Side-chain changes in a nanobody against a bacterial DNA repair protein

The target, a bacterial DNA repair protein: MKHLKYKGYLGTVEPDFENNVLYGKLAFIRDLVTYEASTLAELEQEFKTSVDLYLQSCVEDGKEPDTPFKGVFNVRLDPELHRRVAEMAMEEDLSLNAFVNKALEKEVSNHRAGA

The starting binder, a nanobody: QVQLVESGGGMVQPGGSLRLSCAASGFTFRINWMSWVRRAPGKGPEWVSTIRSSGRTRSYADSVKGRFTISRDNAKNTLYLQMNSLKPEDTALYYCARENFSNRSLEDGHWGQGTQVTVSS

Here is the predicted structure of the unmutated complex.
């Protein structure tokens, strides 16, 4: 499913069959900003309005707005994999961050090769 | 400046009803989740109810479910709590609170001054 897009933010679209409504949230950020509507057209407008109001609220509060893709996220690794990654990073004279970035770059590049 | 002003409290007999209001100003009310919290004498804060931005999604503490109804009017920047079938244990200072985006916690949220609800014979 594709995300809604506005001013650099992405928004989810999810049906709630129990209440016969559509809802979503701003994706890939830590702050929880949600929107709801009865139709897809209304939901897209609520998404855009919610982005604008969130940014306004951040200015009012002196808070830096959360933005997607800051390059930091939490992962939970299998402990054995964690050990192997740490050992391989040391063997290559890389920080854990550098090793993981290198590995992720390869994985992302491999998937794009078929595009 | 964030301002939350509660009103509508008072003294009522068991089984009675009250409607609390919270006037909000100084911030973008419509985007924020809002909550009612109460403090009984000698006790810490107790979460009562939360309503999401649109007013469509609402949640309640078990102790008030079926008796209390939270609502909001985004055009008037006002939060409400309809309290029916009141009991002596509902006696408390009731606060309107704005939830923090980061963790949906009331710990660092903004609270009003509160409005007193007293339920006694």

Nothing here comes from a binding experiment; all structures and outcomes are predictions. Residues are numbered sequentially along each chain, without an antibody numbering scheme.

The site on the target had two main parts. A loop containing Asp31, Leu32 and Val33 led into a strand running from Thr34 to Ala37, with Asp16, Val21 and Tyr23 nearby. A helical surface offered Leu53 and Tyr54 among the polar Ser50, Gln56 and Ser57 and the acidic Glu46, Glu60 and Asp61.

Of the nanobody's three binding loops, CDR1 reached both parts, CDR2 met the strand, and CDR3 touched the loop and helix. Each design was made from the baseline, meaning the best sequence so far, and was compared with it. Changes were carried forward only when the design improved on that baseline.

The first design combined S53T, R56L and T57R in CDR2, and here predicted binding rose greatly. Binder Leu56 kept the old arginine's packing against target Glu36 and Ala37, reached Val21, and made a backbone hydrogen bond to Glu36. Where binder Thr57 had hydrogen-bonded to Glu36, Arg57 formed a salt bridge with target Asp16 and lay against Val21, Tyr23 and Glu36. Binder Thr53 only brushed the strand. Covering nonpolar surface while pairing charges probably helped, though no single change could be credited. This became the baseline.

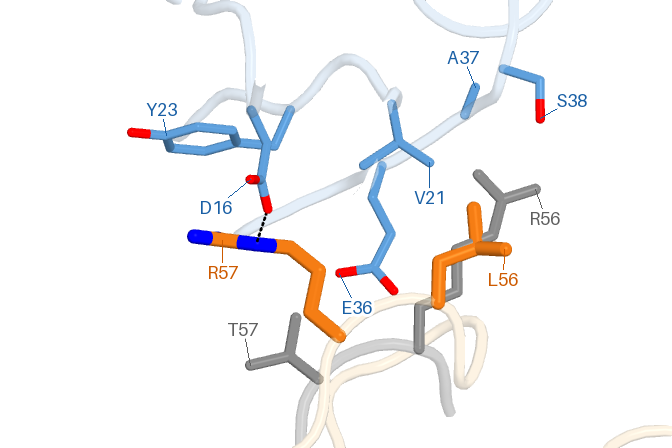
R56L and T57R near target Asp16, Val21, Tyr23 and Glu36, with old side chains gray, new ones orange and target residues blue. Throughout, dashed lines are the polar contacts of just the one model drawn; the description keeps to bonds found in a majority of the models.

N32Y and S54G in the binder strengthened modelled binding. Binder Asn32 had lacked a steady partner, whereas the longer Tyr32 rested on target Ser57 and hydrogen-bonded to Ser57 and Asp61. Binder Gly54 gave up serine's side-chain contacts with target Glu36 but kept the backbone bond, and binder Thr53 gained a hydrogen bond to the backbone of target Thr34. Either the new reach to the helix or a closer fit along the strand could explain the gain. Both changes joined the baseline.

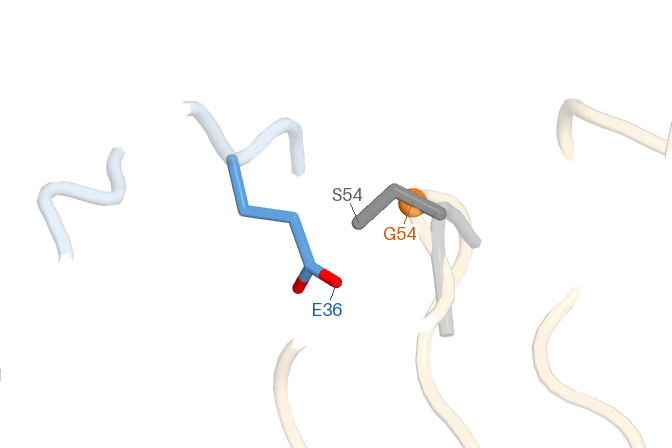
S54G beside target Glu36.

The sequence containing G55L and L56G was predicted to bind much more loosely. The leucine had in effect moved back one place, where it still touched target Val21 and Ala37 but did not pack against Glu36. Binder Gly54 lost its backbone bond to Glu36, and binder Arg57 came off Val21. The exact order of small and bulky residues in this loop seemed to matter.

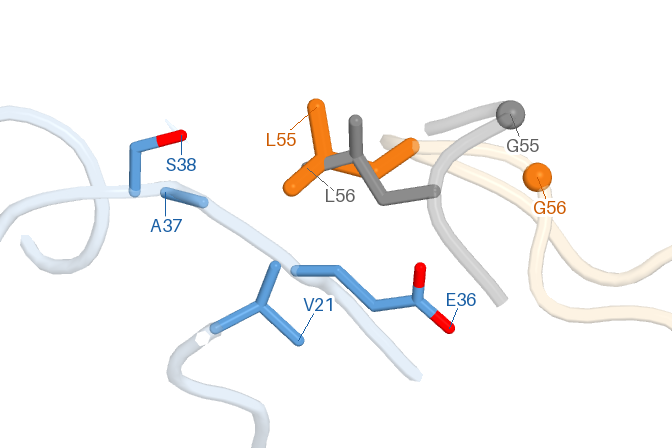
G55L and L56G near target Val21, Glu36 and Ala37.

With L56H, F101I and S102E, computed binding went down sharply. Binder His56 added a hydrogen bond to target Glu36 but lost Ala37. Binder Phe101 had nestled against target Asp31, Val33, Tyr54 and Ser57, and the smaller isoleucine no longer packed against Val33 or Ser57. Binder Glu102 formed a salt bridge with target Lys63 but sat near the like-charged Asp31. The new polar contacts apparently could not offset these costs.

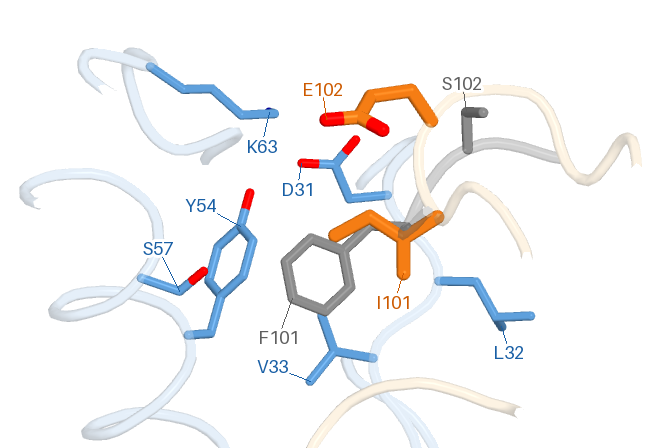
F101I and S102E among target Asp31, Val33, Tyr54 and Lys63.

A binder adopting W33T and L56N was expected to hold the target far more weakly. Binder Trp33 had covered target Leu32 and Thr34 and hydrogen-bonded to the latter, while threonine merely grazed Thr34. The polar Asn56 of the binder lost target Val21 and Ala37, and the glycines before it lost their backbone bonds to Glu36. Both changes removed nonpolar packing, a likely source of the loss.

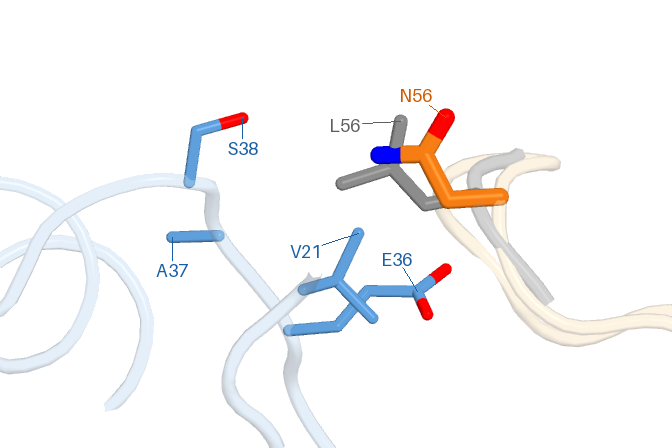
L56N near target Val21, Glu36 and Ala37.

In the next design, I31L and W33D lowered predicted binding. Binder Ile31 had touched target Val33, Ser50 and Leu53, but leucine kept only Leu53. The two side chains are equal in size and branch at different carbons, which suggested that shape governed the fit. Binder Asp33 hardly reached target Thr34, and new hydrogen bonds from binder Arg30 to the helix did not rescue the design.

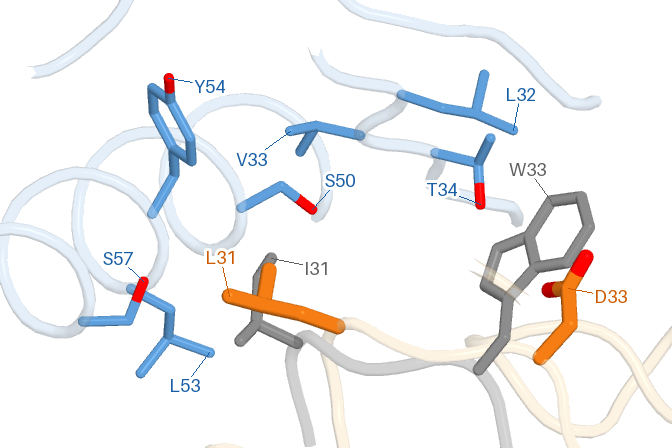
I31L and W33D with target Leu32, Val33, Thr34, Ser50 and Leu53.

G54R, L56Y and F101V together greatly weakened modelled binding. CDR2 actually gained contacts, with binder Arg54 forming a salt bridge to target Glu46 and binder Tyr56 extending to target Ser38. Binder Val101, however, lost phenylalanine's packing and its backbone-to-backbone hydrogen bond with target Leu32. That loss plausibly outweighed the gains, although the bulkier CDR2 may have had its own cost.

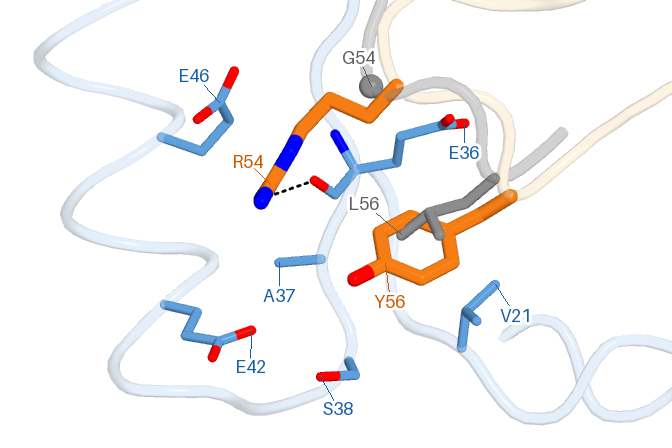
G54R and L56Y near target Val21, Glu36, Ser38 and Glu46.

The sequence carrying L56P, R57F and F101Y bound far more loosely in the prediction. It could not be placed reliably on the target, so contacts offered no explanation. On chemical grounds alone, proline lacks a backbone hydrogen-bond donor, and phenylalanine could not replace binder Arg57's salt bridge with target Asp16.

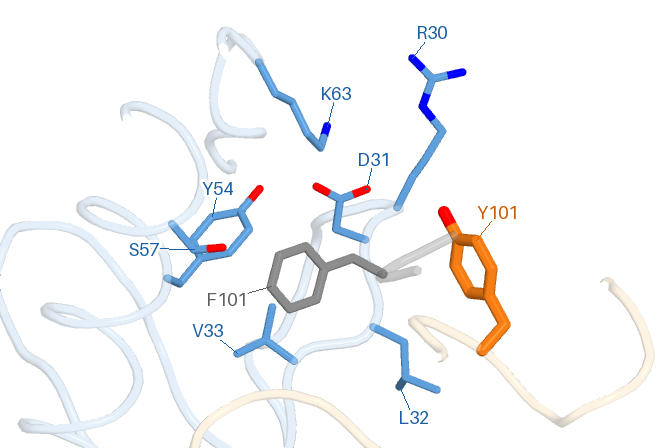
F101Y, with the variant laid onto the earlier design's pose, near target Asp31, Val33 and Tyr54.

When R52N and G54K were made, predicted binding fell steeply. Binder Arg52 had scarcely met target Glu36, whereas Asn52 hydrogen-bonded to it, and binder Lys54 lay against it and bonded to its backbone. Yet the backbone bonds from binder positions 54 and 57 to Glu36 disappeared, as did binder Thr53's bond to target Thr34. The new side chains may have disturbed the loop's close fit along the strand.

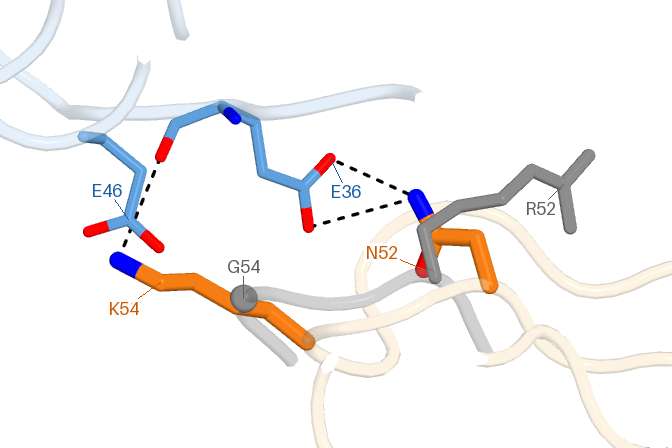
R52N and G54K with target Glu36 and Glu46.

With I31L, F101G and D108G adopted, the target was expected to be held much more weakly. Binder Leu31 again kept only target Leu53, and binder Gly101, having no side chain, just skimmed target Leu32 and Val33. Binder position 108 had no steady contact before or after. Lost packing between the target's loop and helix was the likeliest cause.

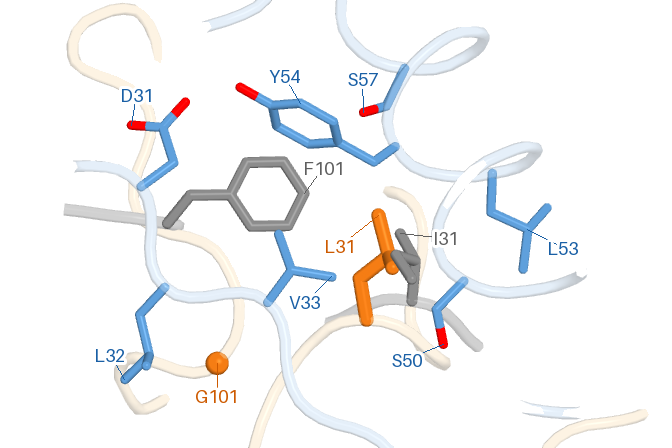
I31L and F101G among target Val33, Ser50, Leu53 and Tyr54.

The pair W33D and R52G lowered computed binding by a wide margin. Aspartate at binder position 33 again gave up tryptophan's hold on target Leu32 and Thr34, while binder position 52 stayed at the fringe of target Glu36. Both changes also made the binder more negative, which probably suited this acidic site poorly.

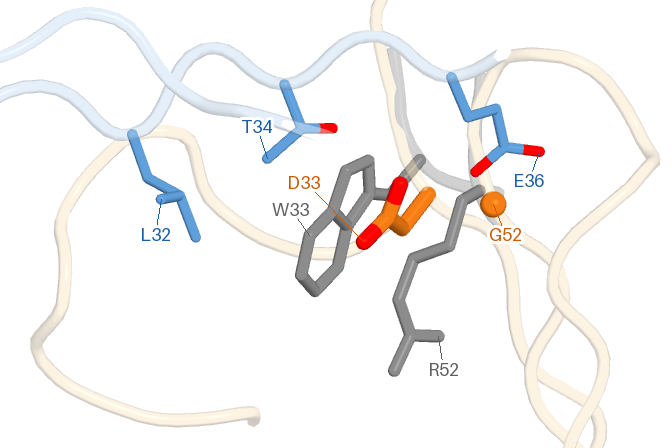
W33D and R52G near target Leu32, Thr34 and Glu36.

F101G and S102E in CDR3 greatly weakened predicted binding. Binder position 101 lost its packing and its backbone bond to target Leu32, and this time binder Glu102 found no salt bridge. Over in CDR1, binder Thr28 lost its hydrogen bonds to target Gln56 and Glu60, as it had in several earlier designs. A local change could evidently alter how another loop sat.

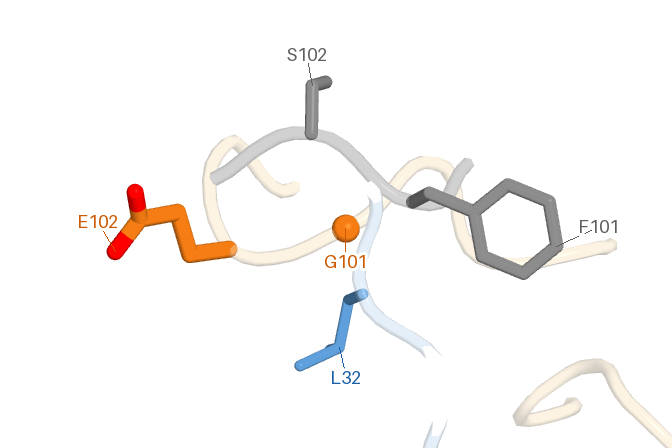
F101G and S102E beside target Leu32, with the old binder laid onto the new pose.

The sequence containing W33D, F101G and D108V was modelled as binding much more loosely. Binder Asp33 had no steady contact, binder Gly101 only grazed target Leu32, and binder Val108, like the aspartate before it, had no regular partner. Removing both aromatic side chains from around the target's loop probably accounted for much of the decline.

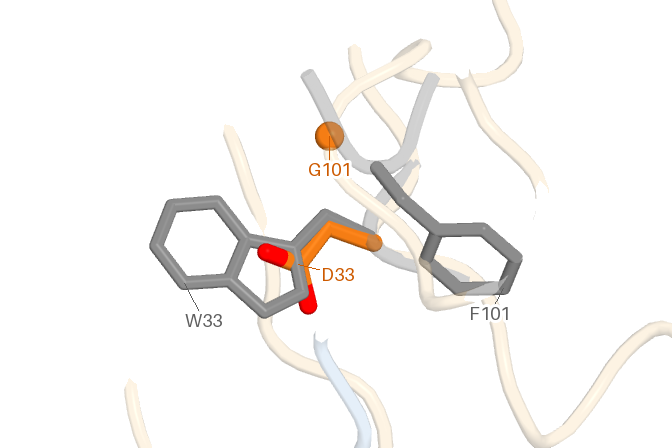
W33D and F101G, with the old binder laid onto the new pose and no target residue close enough to draw.

After R30K and F101Q were made, predicted binding went down. Binder Lys30 preserved arginine's salt bridge with target Glu46 and its contact with Leu53. Binder Gln101 kept the backbone bond to target Leu32 and touched Asp31, Leu32 and Tyr54, but lost Val33 and Ser57. Glutamine seemed a partial substitute for the ring, which might explain why the fall was milder than in other designs that replaced Phe101.

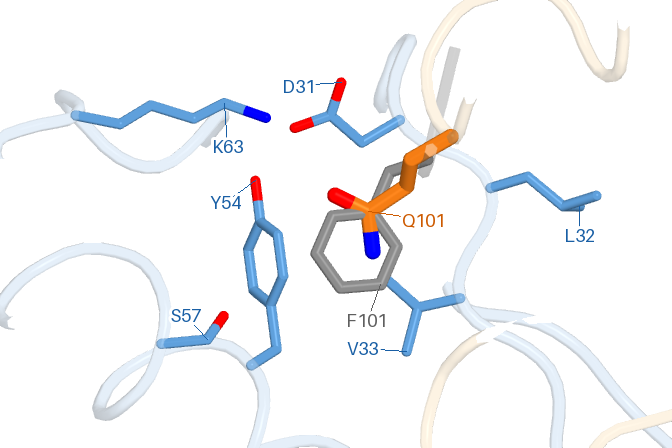
F101Q among target Asp31, Leu32, Val33, Tyr54 and Ser57.

A binder taking on Y32R, G54H and G55H was expected to grip the target far more weakly. Binder Arg32 formed a salt bridge with target Asp61 but lost tyrosine's contacts with Ser57. Neither histidine kept glycine's backbone bond to target Glu36, and binder Leu56 lost its own along with its packing against target Val21. The rings probably could not fit where the glycines had approached the strand.

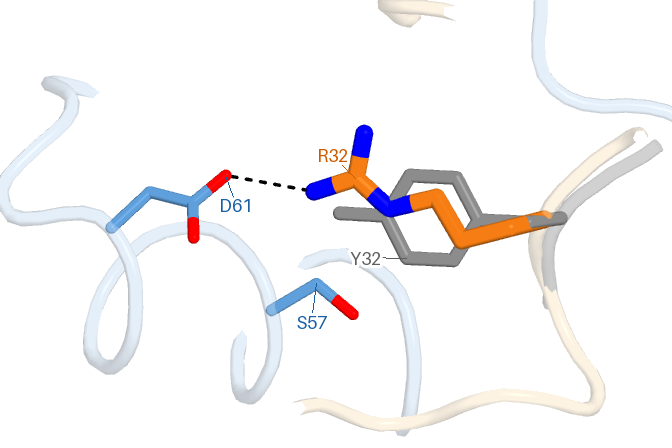
Y32R beside target Ser57 and Asp61.

Next came L56P and F101L, which sharply lowered modelled binding. Binder Pro56 retained only target Val21, and the backbone bonds from binder positions 54 to 56 to target Glu36 vanished, consistent with proline's rigid ring and missing amide hydrogen. Binder Leu101 kept the backbone bond to target Leu32 but packed only against Tyr54, so being nonpolar was not enough to reproduce phenylalanine's contacts.

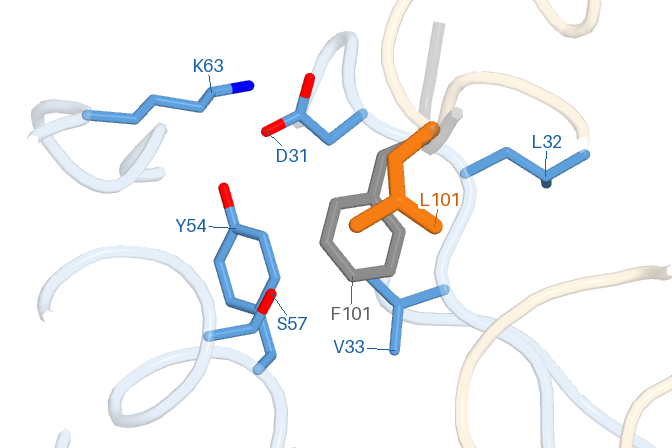
F101L near target Leu32, Val33, Tyr54 and Ser57.

F27H, Y32R and G54K in the binder greatly weakened computed binding. Binder His27 touched the helix only lightly, much as phenylalanine had. Binder Arg32 and Lys54 gained salt bridges with target Asp61 and Glu46, respectively, while binder Thr28 lost its hydrogen bonds to target Gln56 and Glu60. This mix of gains and losses did not clearly explain so large a drop.

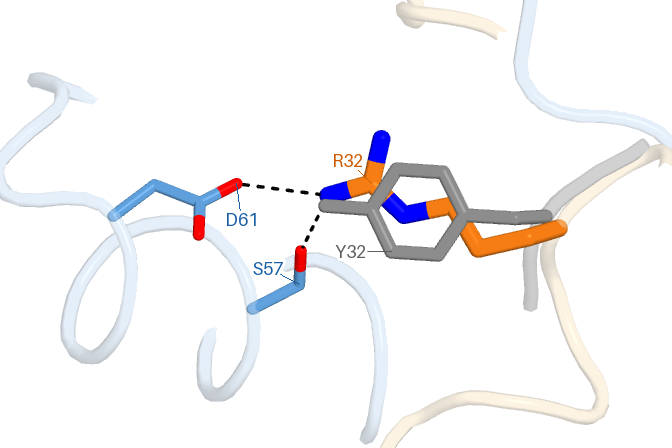
Y32R with target Ser57 and Asp61.

The sequence carrying I31W and R57F was predicted to bind far more loosely. No dependable bound arrangement emerged, so any explanation was tentative. Tryptophan may have been too large for the space binder Ile31 had occupied, and phenylalanine lacked the charge with which binder Arg57 had paired with target Asp16.

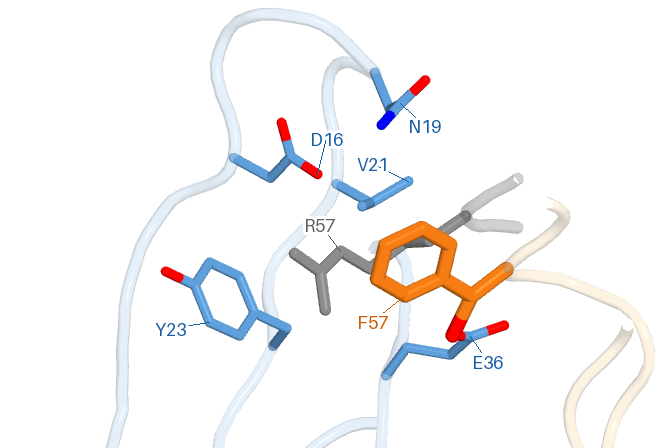
R57F near target Asp16, Val21, Tyr23 and Glu36.

The best design overall was the second, which carried N32Y, S53T, S54G, R56L and T57R. Its interface was modelled with confidence, and its predicted binding was far better than that of the starting nanobody.

Its sequence: QVQLVESGGGMVQPGGSLRLSCAASGFTFRIYWMSWVRRAPGKGPEWVSTIRTGGLRRSYADSVKGRFTISRDNAKNTLYLQMNSLKPEDTALYYCARENFSNRSLEDGHWGQGTQVTVSS

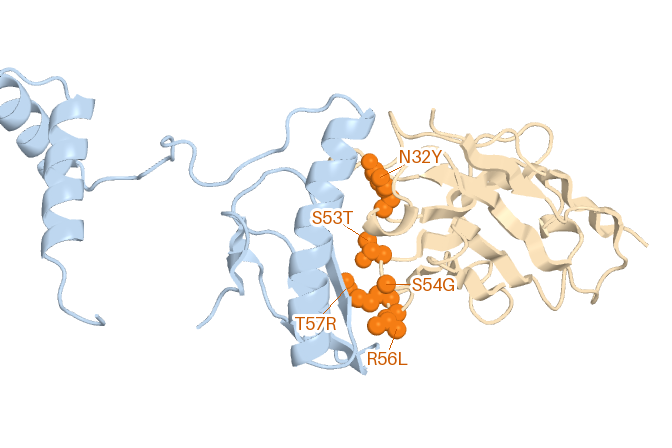
The whole final complex, with the target pale blue, the binder pale orange and side chains that differ from the start as orange spheres.

Along the target's strand, the predictions favored a compact CDR2, with binder Thr53 bonding to the backbone of target Thr34 and the backbone of binder residues 54 to 57 bonding to target Glu36. The preferred binder residues were glycines at 54 and 55, leucine at 56 to cover target Val21 and Ala37, and a long, positive arginine at 57 to reach target Asp16.

Around the target's loop and helix, they favored well-fitted nonpolar and aromatic side chains on the binder: Ile31, Trp33 and Phe101, with Tyr32 adding hydrogen bonds to target Ser57 and Asp61. The binder's small polar Thr28 and positive Arg30 and Arg98 completed the interface, meeting target Glu60, Glu46 and Asp61, respectively.

The predictions disfavored designs that replaced binder Trp33 or Phe101, reshaped Ile31, put bulky residues at 54 or 55, or gave up Leu56 or Arg57. Because changes always came in groups, these preferences are inferences about individual positions. Even on this acidic site, extra salt bridges did not rescue designs that had lost the baseline's packing or backbone hydrogen bonds.